# Mutating a Minibinder Against a Diguanylate Cyclase

The target is a sensor domain-containing diguanylate cyclase.

Target sequence: MDVNLSAHRAQAFNYLFDSVVVTDTTGIIIDWNCGSQQLYGYSKDEILGQSVSILHVPEDSASITELVISSVEQHGKWTGEIRFLHKDGTIGWVESMCVPLFDDEQQFIGALGINRDITKRVEDAQRVLNLACYDQLTQIPNRYLLMDRVKQTIERCKRMNTKFSLFYMDLDDFKNINDTYGHCQGDSVLIEAVTRLHKVVRESDTLARIGGDEFVLLLEDITDNNDISRMADILISALDKPFTINAQPVLLNCSIGIATFPDSGDDFDTLIKTADFAMYKSKRQGGATYRFG

Starting binder: MSRETFLEWLKNMLEFLEEFKDFSPFLFKYAERAYKYFKNQYEKNFKDDPEAKEIFEAYEKAFLKEERKQKRKKKR

In silico complex, binder last:
């Protein structure tokens, strides 16, 4: 891959296709270059006389035009990254710089906006964030996002004098599924397992995959051990139902260890270690069950 | 316009010129109008102000550099 050639071509392309949009003091478009047609899809004939707000996403546009014009009038500049609406209805991102517009008689008459398409950069940054925070197979939080959420939950629960629980879960016999049916079928089992677990947990809870066949569930605002035990039973039962591989039923068991903030610890590392060890004890006692840490 | 507004707008226009290289003819048309505006304001109201002079001379130098590039592009 030739990164230097790609960078040089990108710079030349952006220069040749930079959008320039010119408006009056009320945001009505009065000039429009080829770069703007390329970016937004409207020809000059279609767009002259229209409000620049037509280029904005409707839920975003209530104040963007007024904000930009006010900033240009007060400070001589506005800069920002905003969503844009293409003529065909698709949504992208622009980086905009707006400056005062003058006529040939040296009168201030509106704003000139220079716009650069940053849709790919925003999407690439979102993709990198997804890689950093989400398990790529199951698309649920990974260990890093889980840790972040547990730390935030600890701070909130300390402030509000409330409790939460962590379930450390391990799929018993998952190695045998991989050994017997191969990794592709094992991956399908993991995806199905996540689908089942997600159906029984609340939107406010976090289900994370921290590696291989190990999962952690963050259960917020649960303090009654009977409710915690009931949830553990529901999770075990959901995974105990047979999976289908190549039209064959396959059984999978789950072992769970439970830690509760603050009784089992007051930081992420302690809570996780407590739950992990309880899960290990559950596994040694035959699996397909849970244990408080 | 007030001195503070003139200085703020002029600084922002200088940044605009310095940030964007190789203006298209379309964009340069509007940059030229801005230059005429700030030159007129400076000469009428601010030419005896040392801070305004320093910033305007930097702005004018940047604009004239871009103007020379534009004349080279239009030559046939």
């Amino acid at each position: 891959m030739d990164v230097n050639l790609s960078a040089h071509r990108a710079q030349a392309f952006n220069y040749l296709f930079d959008s320039v949009v010119v408006t009056d003091t009320t945001g009505i478009i009065i000039d429009w270059n080829c770069g703007s047609q390329q970016l937004y899809g409207y020809s000059k004939d279609e767009i002259l006389g229209q409000s620049v707000s037509i280029l904005h996403v409707p839920e975003d546009s209530a104040s963007i035009t007024e904000l930009v014009i006010s900033s240009v009038e007060q400070h001589g500049k506005w800069t920002g990254e905003i969503r844009f609406l293409h003529k065909d209805g698709t949504i992208g991102w622009v980086e905009s710089m707006c400056v005062p517009l003058f006529d040939d008689e040296q009168q201030f008459i509106g704003a000139l906006g220079i716009n650069r398409d940053i849709t790919k950069r925003v999407e690439d940054a979102q993709r990198v964030l997804n890689l950093a925070c989400y398990d790529q197979l199951t698309q649920i939080p990974n260990r890093y996002l889980l840790m972040d959420r547990v730390k935030q939950t600890i701070e909130r629960c300390k402030r509000m004098n409330t409790k939460f629980s962590l379930f450390y879960m391990d799929l018993d016999d998952f190695k045998n599924i991989n050994d017997t049916y191969g990794h592709c079928q094992g991956d399908s089992v993991l995806i199905e397992a996540v689908t089942r677990l997600h159906k029984v947990v609340r939107e406010s809870d976090t289900l994370a995959r921290i590696g291989g066949d190990e999962f952690v569930l963050l259960l917020e605002d649960i303090t009654d051990n009977n409710d915690i035990s009931r949830m553990a039973d529901i999770l075990i039962s959901a995974l105990d139902k047979p999976f289908t591989i190549n039209a064959q039923p396959v059984l999978l068991n789950c072992s769970i260890g439970i830690a509760t903030f603050p009784d089992s610890g007051d930081d992420f590392d302690t809570l996780i270690k407590t739950a992990d060890f309880a899960m290990y004890k559950s596994k040694r006692q035959g699996g397909a069950t849970y244990r408080f840490g | 316009m007030s001195r503070e507004t003139f200085l703020e707008w002029l600084k922002n226009m200088l940044e605009f010129l310095e940030e964007f290289k190789d203006f298209s003819p379309f964009l340069f048309k509007y940059a030229e109008r801005a230059y005429k505006y700030f030159k007129n304001q400076y000469e009428k109201n601010f030419k005896d102000d040392p801070e305004a002079k320093e910033i305007f001379e930097a702005y004018e130098k940047a604009f004239l550099k871009e103007e020379r590039k534009q004349k080279r592009k239009k030559k046939r």

All structures and changes in binding described here were computed, and none was checked by experiment.

## Trial 1: E8Y, S24W, A34I, K36S

In the starting binder, Glu8 hydrogen-bonded to the target's His75 and Ala34 rested against its Phe102, while Ser24 and Lys36 only grazed target Tyr15 and Gln106, respectively. With all four replaced, the modelled interface deteriorated sharply. No reliable binding arrangement emerged. Loss of the hydrogen bond or crowding by larger side chains could have been responsible, but the effects could not be separated.

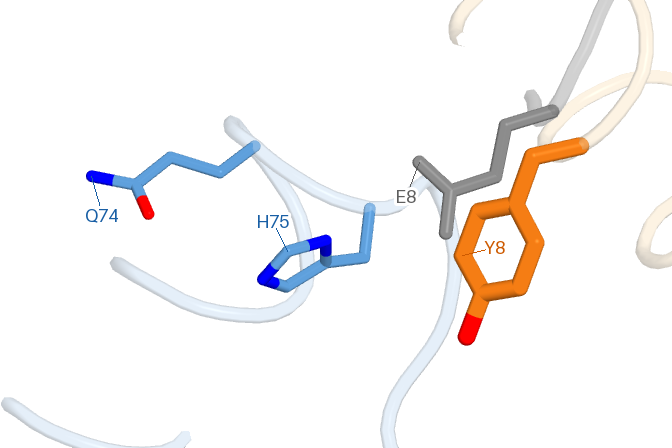
E8Y near target Gln74 and His75, with the old side chain in gray, the new one in orange and target residues in blue. Here and below, any dashes link polar atoms that lie close in one sampled model; some don't hold up in repeat predictions, and the text doesn't count them.

## Trial 2: Y37W

Tyr37, in the binder's second helix, lay against target Phe102 and Gln106. Tryptophan came out behind in the prediction. It kept both contacts and added a hydrogen bond to the Gln106 backbone, so the contacts did not explain the setback.

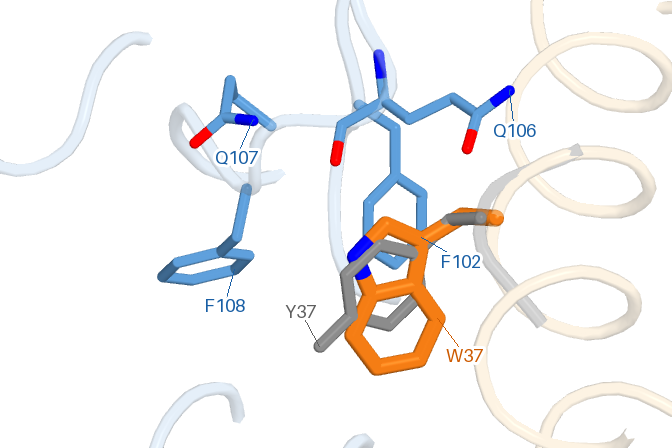
Y37W with target Phe102, Gln106, Gln107 and Phe108.

## Trial 3: Y30N

Also in the second helix, Tyr30 touched target Val22, Leu101 and Leu112 and hydrogen-bonded to Asp31. Asparagine was predicted to be strongly deleterious, and the binder could no longer be placed with confidence. A short polar side chain probably could not cover this hydrophobic patch while also reaching the aspartate.

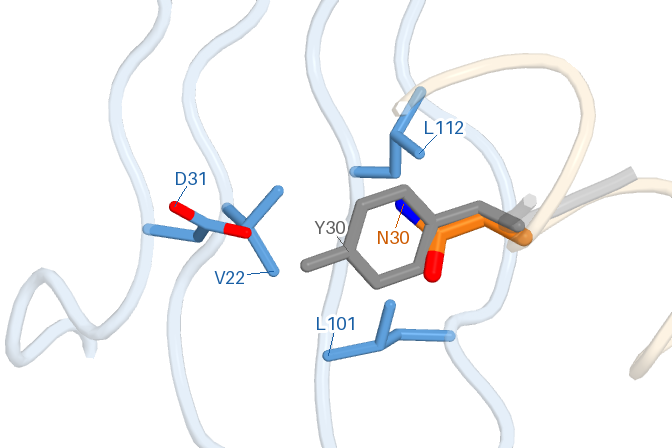
Y30N overlaid on the earlier design's pose, with target Val22, Asp31, Leu101 and Leu112.

## Trial 4: Y37F

This mutation removed only the hydroxyl of binder Tyr37, the ring adjoining target Phe102 and Gln106. It was expected to reduce affinity. Both contacts survived, suggesting that the hydroxyl contributed something they did not reveal.

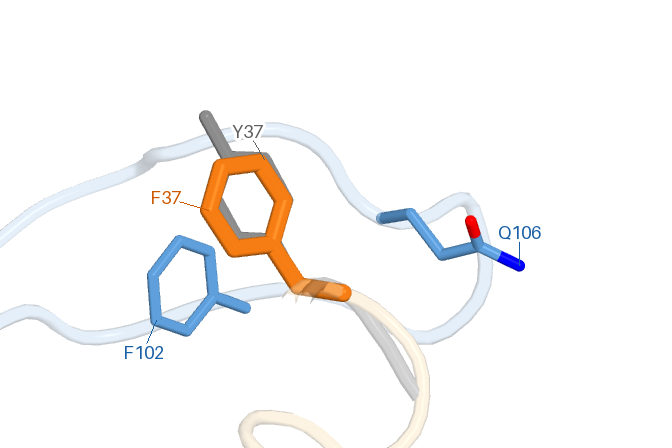
Y37F beside target Phe102 and Gln106.

## Trial 5: A31V

Ala31, in the binder's second helix, had no lasting contact with the target. Valine was predicted to be beneficial and was carried forward. It made no such contact either, so any benefit was presumably indirect, perhaps through fuller packing within the binder.

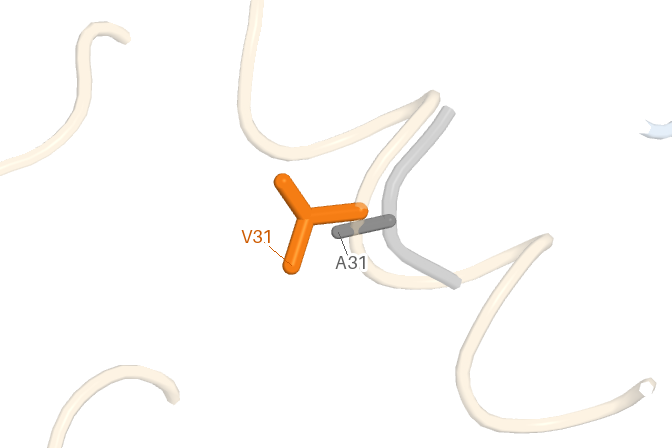
A31V, with no target residue near enough to be drawn.

## Trial 6: F20V

Phe20, late in the binder's first helix, leaned on target Ile114. With valine in its place, the modelled interface improved, and this became the best design so far. Valine only brushed Ile114, but neighboring binder Glu19 now met target Met97. Removing the ring may have let this end of the helix settle against the target.

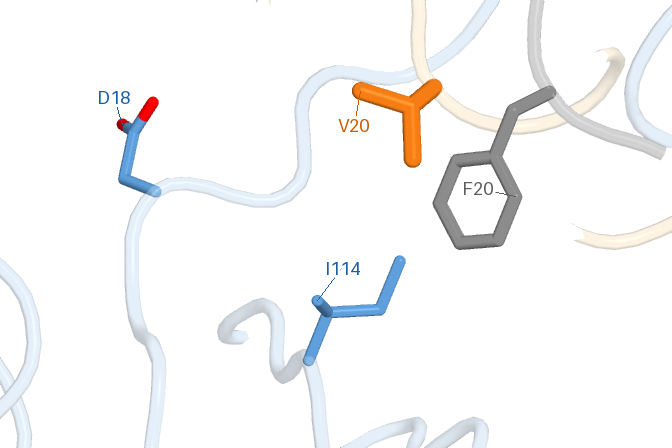
F20V with target Asp18 and Ile114.

## Trial 7: N12S

From the binder's first helix, Asn12 hydrogen-bonded to the backbone of target His75 and touched Lys77. Serine was predicted to be neutral and was not adopted. It preserved both interactions and added contact with Gly76. Binder Trp9 gained a hydrogen bond to the target's Glu73 backbone but lost contact with His75, and binder Phe16 parted from Met97. These shifts apparently balanced out.

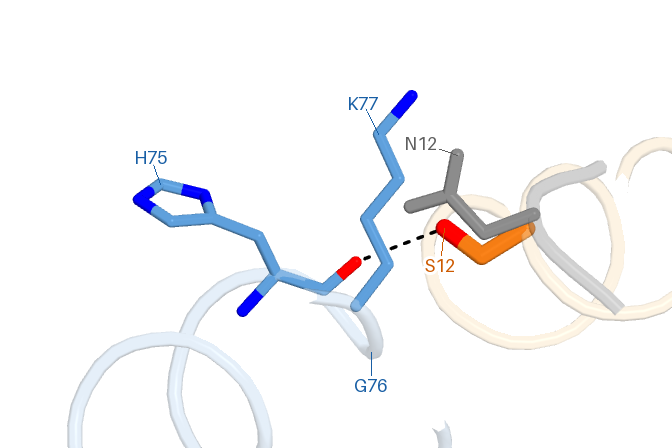
N12S with target His75, Gly76 and Lys77.

## Trial 8: N12Q

Here binder Asn12, with its links to target His75 and Lys77, was lengthened by one methylene group. The variant came out far behind in the prediction, with no dependable model of the complex. Since serine had been tolerated, the site seemed to need a short hydrogen-bonding side chain, and glutamine probably overreached.

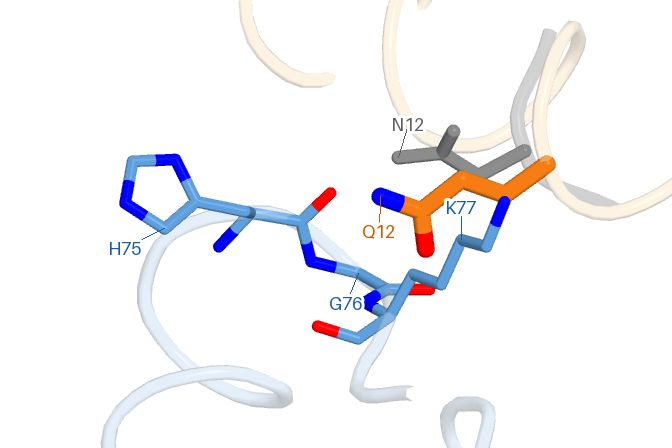
N12Q overlaid on the earlier design's pose, with target His75, Gly76 and Lys77.

## Trial 9: M13Y, L27A, E54K, R76Q

Binder Met13, in the first helix, touched target Val99, and Leu27, in the second, sat against target Val20, Leu112 and Ile114. Glu54 in the third helix and Arg76 at the tail had no persistent target partners. Together the mutations were expected to enhance affinity, and all four were kept.

Tyr13 spanned Val99 and Pro100, Ala27 only skimmed the target's Val20, and the binder's own Val20 reached Met97. The broader ring may have suited this nonpolar strand, although no single mutation could be credited.

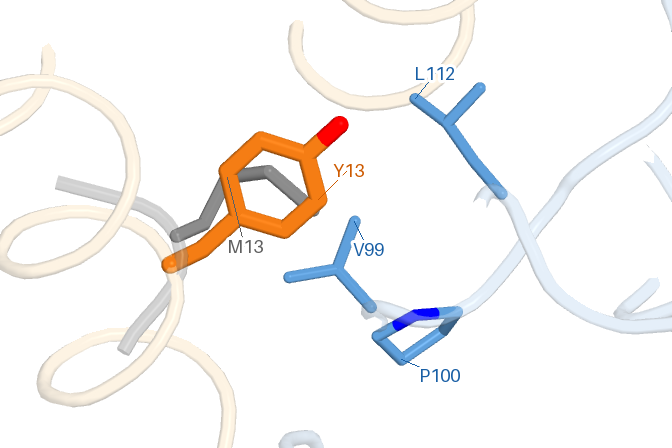
M13Y with target Val99, Pro100 and Leu112.

## Trial 10: Y13G

Glycine replaced the binder's new Tyr13, which covered target Val99 and Pro100. The change was predicted to be harmful. Both contacts vanished, although binder Arg33 gained a hydrogen bond to the target's Phe102 backbone. Glycine probably left the strand uncovered and may also have loosened the helix.

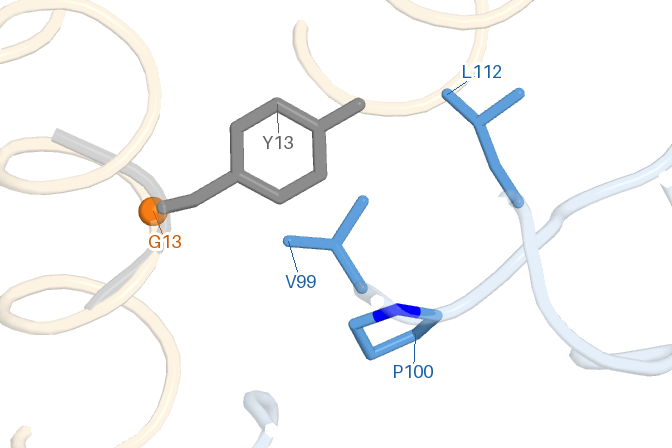
Y13G with target Val99, Pro100 and Leu112.

## Trial 11: E19Q, F26G, A27V, Y37F

In the best design so far, Glu19 touched target Met97, and Phe26 lay across target Val20, Asp31 and Asn33. Ala27 skimmed the same valine, while Tyr37 met Phe102 and Gln106. With all four mutated, the modelled interface deteriorated.

The binder sat differently. Gln19 formed a backbone hydrogen bond with target Phe17, Val27 reached target Val20, Val22 and Asp31, and Phe37 kept its partners, but Gly26 scarcely met Asp31. Elsewhere, binder Tyr13 bonded to the Pro100 backbone and Glu15 reached Met97, while the Glu8–His75 hydrogen bond and the Trp9–Phe108 and Val20–Met97 contacts (binder residue first) disappeared. Losing the Phe26 ring was one plausible cause, but Y37F had already fallen behind alone.

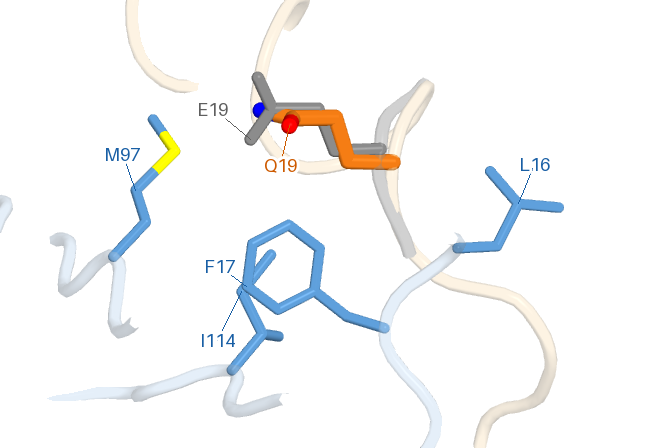
E19Q with target Leu16, Phe17, Met97 and Ile114, the old binder overlaid on the new pose.

## Trial 12: E8I, N12Q, F26T, Y37W

All four binder sites touched the target: Glu8 and Asn12 hydrogen-bonded to His75, Phe26 covered Val20, Asp31 and Asn33, and Tyr37 adjoined Phe102 and Gln106. The combination was predicted to be severely deleterious, and its placement was uncertain. N12Q had done as much alone, so little could be learned about E8I or F26T.

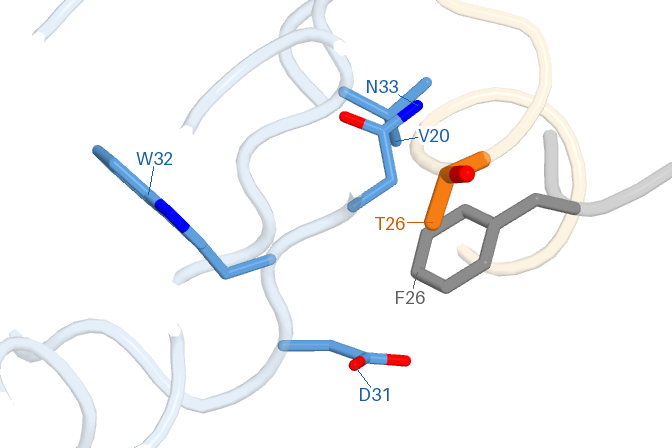
F26T overlaid on the earlier design's pose, with target Val20, Asp31, Trp32 and Asn33.

## Trial 13: Y37H

Histidine put a smaller, more polar ring where binder Tyr37 met target Phe102 and Gln106. It came out behind in the prediction. Contact with Phe102 remained, while packing against Gln106 gave way to a hydrogen bond with its backbone. Given the tryptophan and phenylalanine results, the site seemed to favor tyrosine's particular combination of shape and polarity.

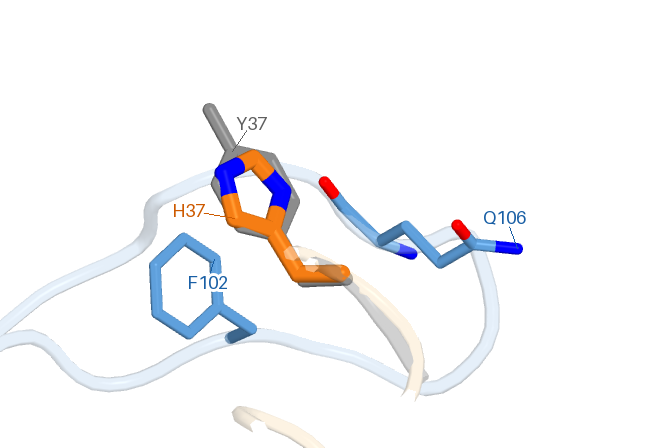
Y37H beside target Phe102 and Gln106.

## Trial 14: R33H

Arg33, in the binder's second helix, touched target Asp103 and formed a salt bridge with Asp104. Histidine was expected to reduce affinity greatly. It touched both aspartates and Phe102, and hydrogen-bonded to the Phe102 backbone, but the salt bridge was gone. Target Asp31 also lost its salt bridge to binder Lys29 and its packing against Tyr30. A short, mostly uncharged ring was probably a poor partner for this acidic loop.

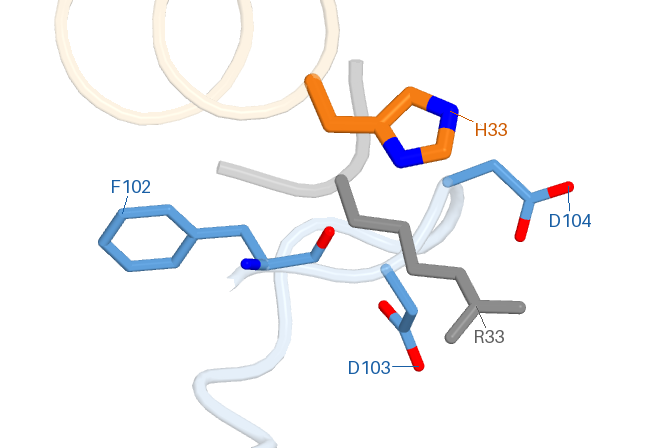
R33H with target Phe102, Asp103 and Asp104.

## What the target wants from a binder

The best design overall came from trial 9 and carried M13Y, F20V, L27A, A31V, E54K and R76Q. It came out far ahead of the starting binder in the prediction, with a confidently modelled interface.

Final binder: MSRETFLEWLKNYLEFLEEVKDFSPFAFKYVERAYKYFKNQYEKNFKDDPEAKKIFEAYEKAFLKEERKQKRKKKQ

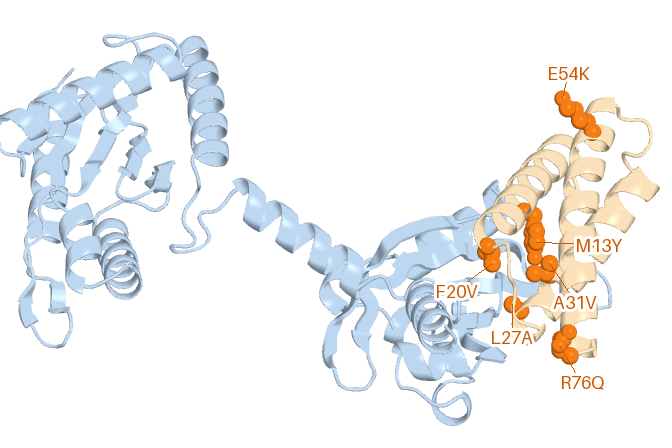
The final complex, with the target in pale blue, the binder in pale orange and side chains that differ from the start as orange spheres.

Along the binder's first helix, the predictions favored a short hydrogen-bonding residue at 12 (asparagine or serine) for the target's His75 backbone, a substantial side chain such as tyrosine at 13 over Val99 and Pro100, and valine rather than phenylalanine at 20. Along the second, they favored tyrosine at 30 for the hydrophobic patch beside Asp31, arginine at 33 for Asp104, and tyrosine at 37 against Phe102 and Gln106. Valine was preferred to alanine at 31, away from the interface.

Binder Trp9, Phe16 and Phe26 supplied further aromatic packing, Glu8 hydrogen-bonded to target His75, and Glu15 and Lys29 formed salt bridges with target Lys77 and Asp31. None of these was tested individually.

The predictions disfavored lengthening residue 12 to glutamine, stripping 13 to glycine, shrinking 30 to asparagine, giving up the charge at 33, and putting another aromatic ring at 37. A new backbone hydrogen bond did not by itself signal better predicted binding, whereas the leading design kept its salt bridges and its cover over the target's nonpolar strands.